# Substitutions in a nanobody directed at a TfoX/Sxy family protein

The target is a TfoX/Sxy family protein from Betaproteobacteria.

Target sequence: MTFVHGLRVRGMFSGYGIFQEDCMFALIIADQLYFKADATTRIAFEAKGLHPFTYAARGKLVEVQYFEAPPEVFDEIDAMRLWVNKALLAAIGARKPKKASLDLTPH

Starting nanobody, numbered sequentially along its chain: QVQLVESGGGLVQAGGSLRLSCAASGAFFSLINITWFRQAPGKEREFVAAVKGVGGSTTYLPSVKGRFTISRDNAKNTVYLQMSSLKPEDTAVYYCGGSFVGASRYGGRIAYWGQGTQVTVSS

In silico complex, binder last:
């Protein structure tokens, strides 16, 4: 699939961002994989007991729309493909209407 | 499905060199950590070297550090193990194994294995 050929990794903040073309859809922080979610796909992560990445900024806890990867993605390529596709769709939608509030910008 | 195929093994005299290749087919190679293992007859499988897909960091078994170099070429979906100053003790079947980035939090399981390539170092 085309997303395999377009994947790029950039060093960021305290980890790495995973991009297809210029669209970041995943994060790696402390050797943990997180997938971009939207309001719809968030339900699927929560149903599995998966949590969003959270960080402190300017005295506030900021919950970002990147959730822990489901464990099955690490053993099953079809699961990885499914959840990567969900993340890509969420990331594309988020770039149009609003920007992420996460302070993970590349130079 | 990710498939891993090793090549480059053979017979070499002590002090010689070989380069092993681990070629991957399938998706997501850049997210896959590749680890080389070896197993001599009658012994347990032993870690040799690893390279992470993200960040590219490497680790080595102490007894091969300085003699072996692991590298990856994501454009060719291939990881190499350059072996130099080979000793009879390096004789083994060499395997490459693959695991996705992040798997370590779930037991660090190698999800994909190659068939192995024989390396024989004669004295």
């Amino acid at each position: 699939m085309t997303f395999v050929h377009g994947l790029r990794v950039r060093g960021m903040f305290s980890g790495y961002g995973i991009f297809q073309e210029d669209c970041m859809f995943a994060l790696i922080i402390a050797d943990q994989l997180y997938f971009k979610a939207d309001a719809t796909t968030r339900i699927a992560f929560e149903a599995k007991g998966l949590h969003p990445f959270t960080y402190a900024a300017r005295g506030k806890l900021v919950e970002v729309q990147y959730f822990e990867a489901p464990p099955e993605v690490f053993d099953e390529i079809d699961a990885m493909r499914l959840w990567v596709n969900k993340a890509l769709l969420a990331a594309i939608g988020a770039r149009k209407p609003k920007k992420a509030s996460l302070d993970l910008t590349p130079h | 499905q990710v498939q891993l195929v090793e090549s480059g093994g053979g017979l070499v005299q002590a002090g010689g060199s070989l380069r092993l290749s681990c070629a991957a087919s399938g998706a997501f190679f850049s997210l896959i950590n590749i680890t080389w293992f070896r197993q001599a007859p009658g012994k347990e499988r032993e870690f040799v070297a690893a390279v992470k897909g993200v960040g590219g960091s490497t680790t080595y078994l102490p007894s091969v550090k300085g003699r072996f170099t692991i590298s990856r070429d994501n454009a060719k979906n291939t990881v190499y193990l350059q072996m130099s100053s080979l000793k009879p003790e390096d004789t083994a079947v060499y395997y490459c194994g693959g695991s996705f980035v992040g798997a370590s939090r779930y037991g660090g399981r190698i999800a994909y294995w190659g068939q192995g390539t024989q390396v024989t170092v004669s004295s």

Every structure and binding effect described here is a computational prediction, not a measurement.

1. The pair Phe28Leu (CDR1) and Ser104His (CDR3) is worth a look, because it is predicted to impair binding relative to the starting nanobody. The binder's Phe28 rests against target Phe3, Ile77, Met80, Arg81 and Val84, a largely nonpolar, mostly helical surface. The smaller leucine no longer reaches Ile77 or Arg81. Histidine at 104 touches target Asp31 but lacks the hydrogen bond that serine makes to it. Either loss could matter, and the starting design remains the running best.

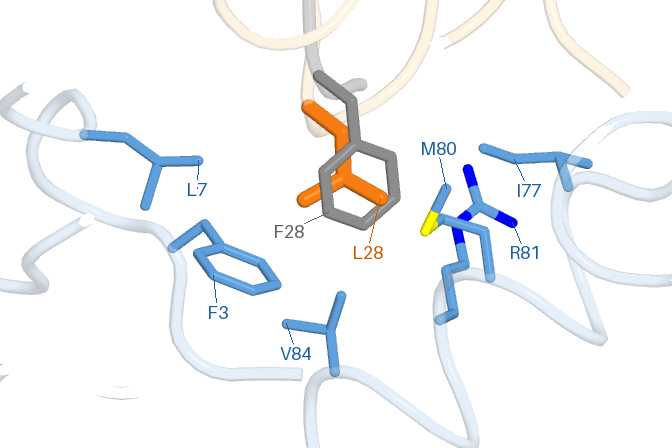
Phe28Leu, with the old side chain in gray, the new one in orange, and target residues including Phe3, Ile77, Met80, Arg81 and Val84 in blue. Here and below, any dashes link polar atoms that lie close in one sampled model; a bond that most other predictions lack is treated as absent in the text.

2. For the Val101Tyr and Tyr106Ile variant, the predicted strength of binding shrinks sharply. Both positions lie in CDR3, where Val101 meets target Ile28 and Tyr106 covers target Pro71 and Phe74. The variant cannot be placed reliably on the target, so its contacts are unknown. Tyrosine may be too bulky for the space valine fills, but the pair does not separate the two effects.

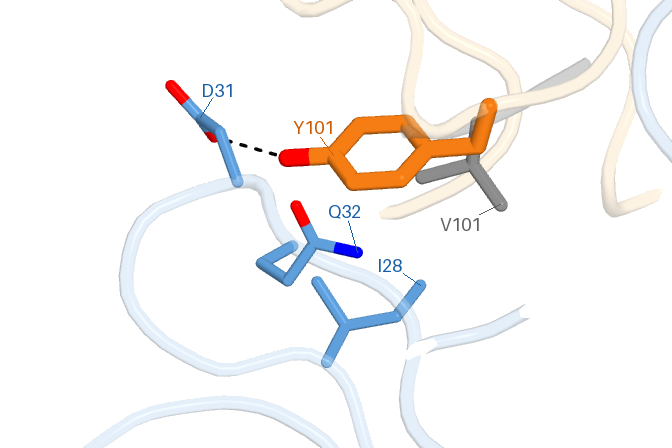
Val101Tyr beside target Ile28, Asp31 and Gln32.

3. The variant with Asn33Asp in CDR1 and Ser99Ala and Ala103Leu in CDR3 shows a large loss of predicted affinity. In the running best, Ala103 lies against target Phe74, while Asn33 and Ser99 make no lasting contact. No dependable complex emerges after the change. Leucine might crowd the target's ring, or the other substitutions might disturb the shape of the binding loops.

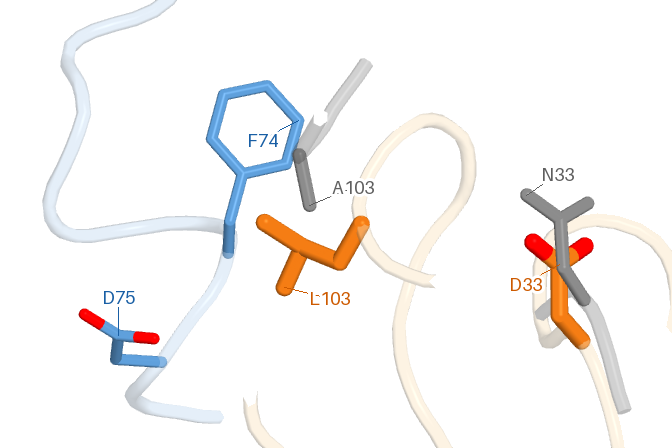
Ala103Leu and Asn33Asp, shown with target Phe74 and Asp75.

4. Ala27Asp (CDR1) with Gly108Lys (CDR3) deserves attention, because it improves predicted binding. Ala27 only grazes target Val4, Ile77 and Arg81, whereas aspartate forms a salt bridge with that arginine. Gly108 has no steady partner, but lysine lies along target Pro71 and Phe74 and pairs its charge with target Asp75. Each substitution thus meets an opposite charge beside a nonpolar patch, although their shares of the gain are unknown. Both enter the running best.

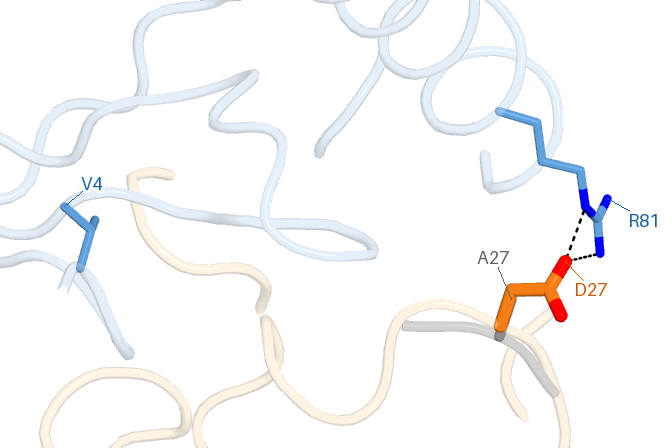
Ala27Asp beside target Val4 and Arg81.

5. For the variant with Phe28Tyr in CDR1 and Phe100Ile and Tyr112Leu in CDR3, computed binding strength falls steeply. The binder's Phe28 and Phe100 share target Ile77 and Met80, and Phe100 also reaches target Phe74. Tyr112 merely brushes target Asp75, Glu76 and Ile77. The variant has no trustworthy bound structure. Adding a hydroxyl and removing a ring at the same hydrophobic patch are plausible causes, though neither is tested alone.

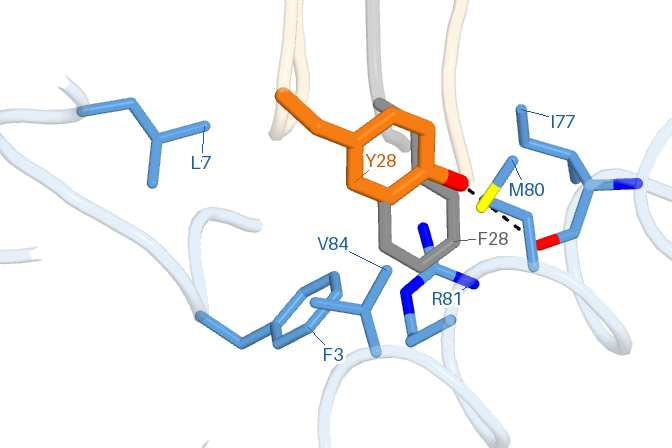
Phe28Tyr among target Phe3, Leu7, Ile77, Met80, Arg81 and Val84.

6. Combining Val54Ile in CDR2 with Val101Tyr in CDR3 leads to a large predicted affinity loss. In the running best, both valines touch target Ile28, and Val54 also meets target Tyr16 and Ile18, all on strands. With both side chains enlarged, the binder's placement becomes uncertain. Val101Tyr is shared with trial 2, which strengthens the suspicion that space is limited here without clearing Val54Ile.

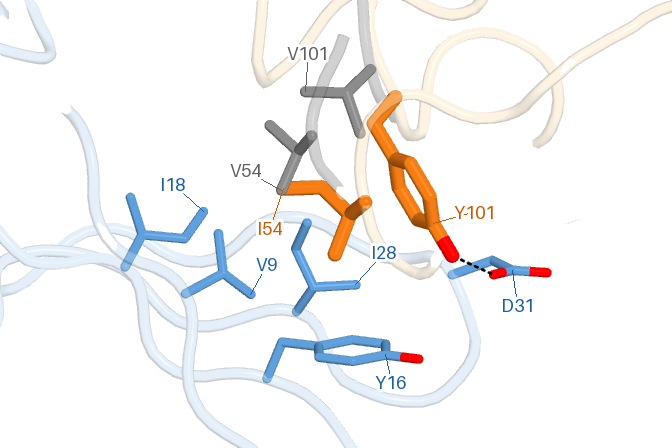
Val54Ile and Val101Tyr with target Val9, Tyr16, Ile18, Ile28 and Asp31.

7. The set Ser30Glu (CDR1), Ser104Ala and Arg105Lys (both CDR3) merits a look, because it is expected to improve binding. Ser30 has no regular contact, while the longer glutamate reaches target Leu7, presumably through its methylene groups. Alanine at 104 gives up what is by now only a faint contact with target Asp31. Lysine at 105 keeps arginine's packing and hydrogen bond with target Gln32. The added contact at position 30 may explain the gain, and all three substitutions are carried forward.

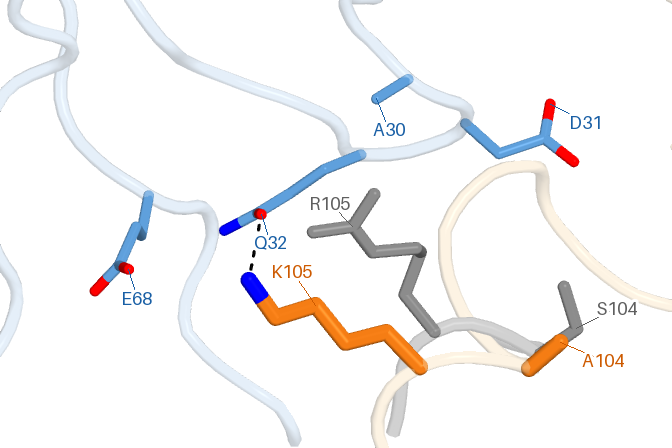
Arg105Lys and Ser104Ala near target Ala30, Asp31, Gln32 and Glu68.

8. For the CDR2 variant Lys52Leu and Gly55Tyr, the modelled strength of binding shrinks. Lys52 forms a salt bridge with target Asp31, whereas leucine finds no stable partner. Gly55 scarcely meets target Tyr16, but tyrosine packs against it and hydrogen-bonds to both the backbone and side chain of target Asp31. These new contacts apparently fail to repay the loss of the charge pair, so the running best is unchanged.

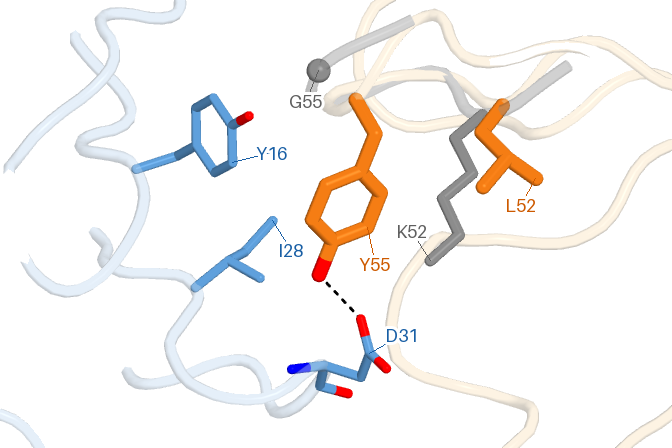
Gly55Tyr and Lys52Leu with target Tyr16, Ile28 and Asp31.

9. The variant carrying Asp27Gln, Phe28Ile and Tyr106Ile shows a large drop in predicted affinity. Neutral glutamine at 27 still touches target Phe3 but loses the salt bridge to target Arg81. Phe28 spans target Val4, Leu7, Ile77, Met80, Arg81 and Val84, of which isoleucine retains only Met80. Since isoleucine at 106 preserves the contacts with target Pro71 and Phe74, the damage more probably lies in CDR1.

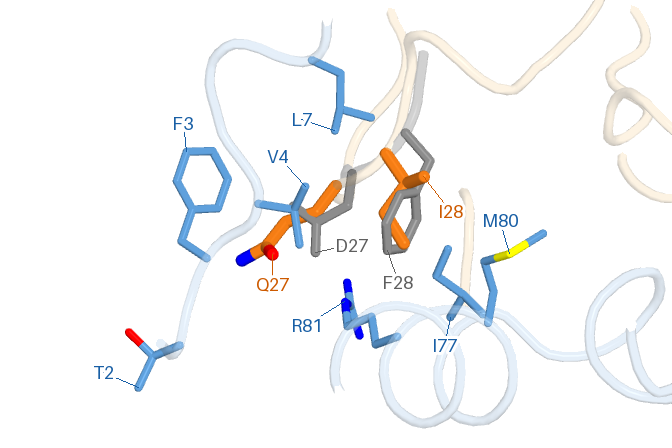
Phe28Ile and Asp27Gln with target residues including Phe3, Ile77, Met80 and Arg81.

10. Glu30Gln and Ile32Met in CDR1, together with Tyr106Leu in CDR3, are worth examining, because they improve computed binding. Glutamine touches target Leu7 as glutamate does, neither residue at binder position 32 engages the target steadily, and leucine takes tyrosine's place on target Pro71 and Phe74. Nearby, the binder's Lys108 gains packing against Phe74, while its Lys105 loses packing against target Gln32. These modest shifts do not clearly explain the improvement. The variant becomes the running best.

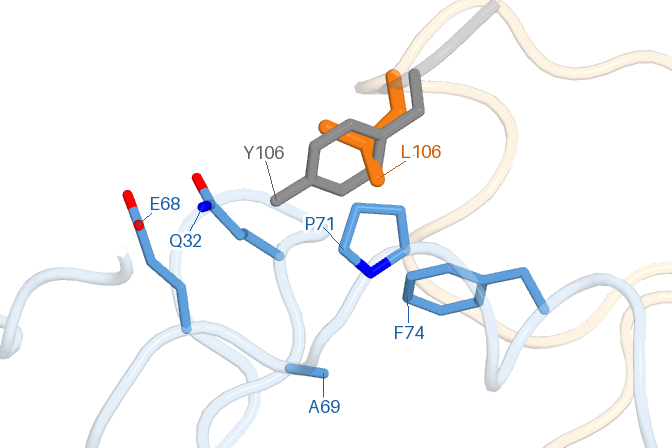
Tyr106Leu with target Gln32, Glu68, Ala69, Pro71 and Phe74.

11. For the Asp27Ala, Gln30Ser and Leu106Tyr variant, which restores three starting residues, predicted binding strength declines. Alanine forfeits the salt bridge to target Arg81, and serine falls short of target Leu7. Tyrosine covers target Pro71 and Phe74 as leucine does. The binder's Lys105 regains its packing and hydrogen bond with target Gln32, and its Ala111 meets target Asp75, but this does not offset the change. The result supports a role for the lost CDR1 contacts.

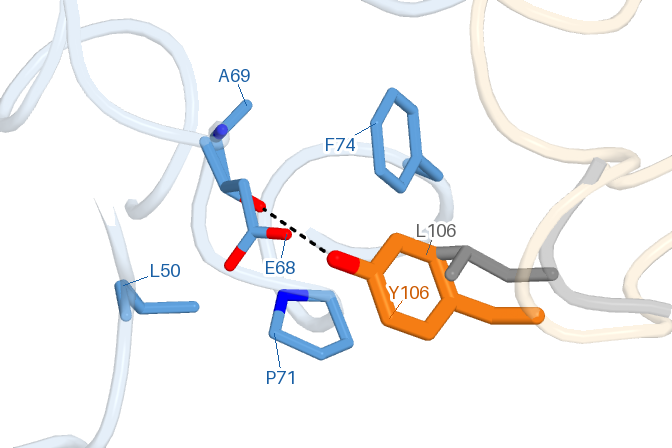
Leu106Tyr with target Leu50, Glu68, Ala69, Pro71 and Phe74.

12. Pairing Val54Tyr with Val101Tyr gives a large loss of modelled affinity. Tyrosine at 54 keeps target Tyr16 and Ile28 but loses target Val9. Tyrosine at 101 keeps Ile28 and adds target Asp31. Elsewhere, the binder's Leu31 parts from target Leu7, which suggests that the large rings push the nanobody out of its close fit on the strands. Both valines stay in the running best.

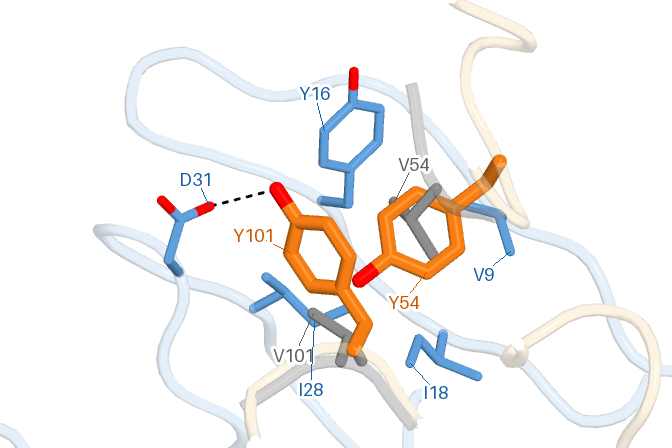
Val54Tyr and Val101Tyr with target Val9, Tyr16, Ile18, Ile28 and Asp31.

13. The combination of Leu31Val, Val54Ser and Ala103Phe, one in each CDR, is of interest because it is predicted to impair binding severely. Beforehand, Leu31 sits on target Leu7 and Ile18, Val54 on target Val9, Tyr16 and Ile28, and Ala103 on target Phe74. The variant settles into no reliable arrangement. Shorter reach at 31, a polar group at 54 and excess bulk at 103 could each contribute, the last echoing Ala103Leu in trial 3.

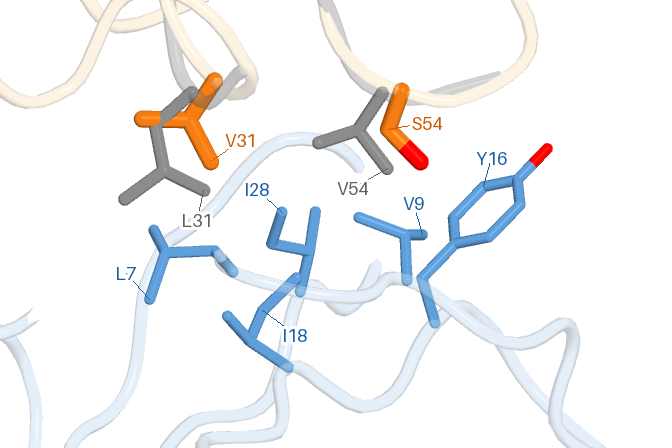
Val54Ser and Leu31Val, overlaid on the earlier design's pose, with target Leu7, Val9, Tyr16, Ile18 and Ile28.

14. For the Phe28Ile, Gln30Arg and Val54Met variant, the expected strength of binding shrinks greatly. The running best uses Phe28 against target Ile77, Met80, Arg81 and Val84, Gln30 against target Leu7, and Val54 against the strands. The new complex is too uncertain for its contacts to be read. Phe28Ile sheds packing in trial 9 and is a reasonable suspect, but the longer side chains at 30 and 54 may also fit poorly.

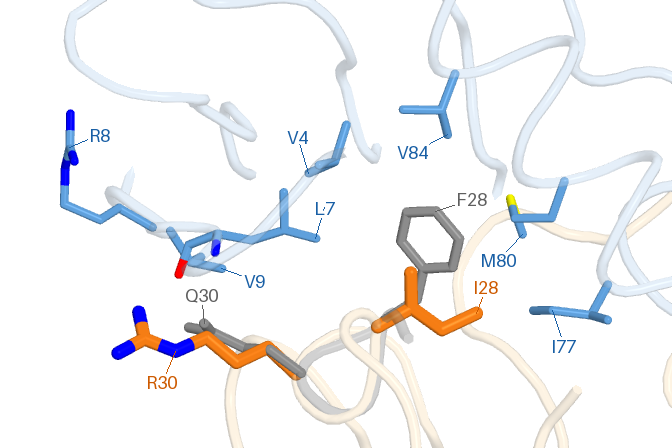
Phe28Ile and Gln30Arg, overlaid on the earlier design's pose, with target residues including Leu7, Arg8, Ile77, Met80 and Val84.

15. The variant with Gln30Glu in CDR1 and Lys108Gly and Ile110Val in CDR3 loses predicted affinity. Position 30 keeps its contact with target Leu7, and position 110 has no persistent contact in either form. Glycine at 108 gives up lysine's packing on target Pro71, Phe74 and Asp75, along with the salt bridge to Asp75. Although the binder's Ala111 now touches that aspartate, the missing lysine is the likeliest cause, in agreement with trial 4.

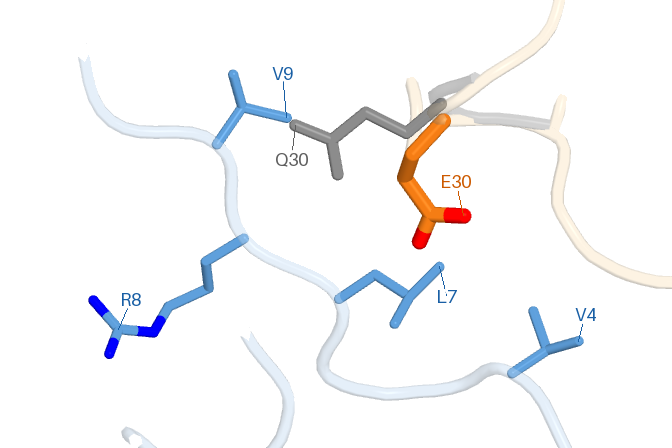
Gln30Glu near target Val4, Leu7, Arg8 and Val9.

16. Gly55Gln (CDR2) with Lys105Ser (CDR3) is worth a look, because it impairs modelled binding. Glutamine turns a marginal contact with target Tyr16 into steady packing, and the hydrogen bond from position 105 moves from the backbone of target Ala30 to that of target Asp31. The contacts alone do not account for the loss. Glycine may permit a loop shape that larger residues resist, which would also fit trial 8, or lysine's charge may help near the acidic Asp31.

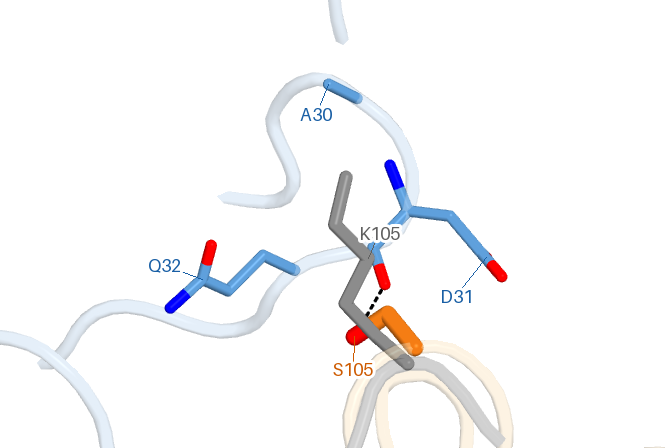
Lys105Ser beside target Ala30, Asp31 and Gln32.

17. For the Leu31Phe, Leu106Ser and Lys108Asn variant, predicted binding strength drops far below that of the running best. Phenylalanine at 31 keeps target Ile18 but loses target Leu7. The small, polar serine only skims target Pro71 and Phe74. Asparagine loses lysine's packing and its salt bridge to target Asp75, leaving a faint touch on target Asp31. The binder's Lys52 also loses its salt bridge, and its Val54 parts from target Val9, suggesting that the disturbance spreads to CDR2.

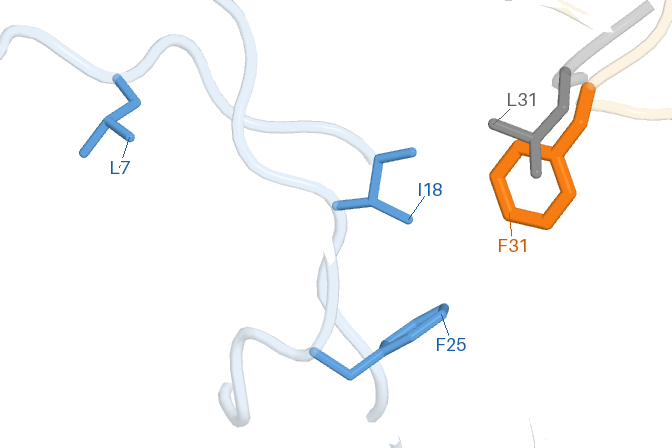
Leu31Phe with target Leu7, Ile18 and Phe25.

The best design overall comes from trial 10 and is predicted to bind far better than the starting nanobody, with a confidently modelled interface. It carries Ala27Asp, Ser30Gln, Ile32Met, Ser104Ala, Arg105Lys, Tyr106Leu and Gly108Lys.

Final sequence: QVQLVESGGGLVQAGGSLRLSCAASGDFFQLMNITWFRQAPGKEREFVAAVKGVGGSTTYLPSVKGRFTISRDNAKNTVYLQMSSLKPEDTAVYYCGGSFVGAAKLGKRIAYWGQGTQVTVSS

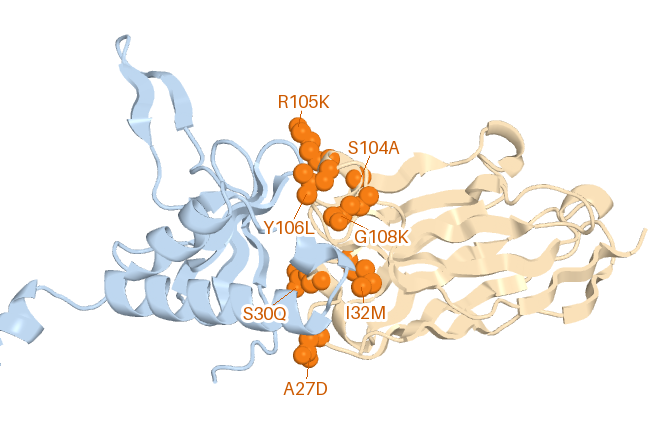
The whole final complex, with the target in pale blue, the binder in pale orange and the side chains that differ from the start as orange spheres.

The predictions favor a binder that fits this target's nonpolar surfaces closely. Against the helices, they favor phenylalanine at binder positions 28 and 100, around target Ile77 and Met80, and a sizeable hydrophobic residue such as leucine at 106, over target Pro71 and Phe74. Toward the strands, they favor aliphatic side chains of modest size: Leu31, Val54 and Val101.

Around this core, the predictions favor complementary charges, with binder Asp27 facing target Arg81, Lys52 facing target Asp31 and Lys108 facing target Asp75. Position 30 appears to benefit from a side chain long enough to reach target Leu7.

The changes to avoid, on the same computed evidence, are replacing the binder's Phe28 or Val54, adding bulk at 101 or 103, and removing the salt bridges, even in exchange for new contacts. Because every trial combines substitutions, each single-position preference remains an inference, firmest where it recurs with different partners.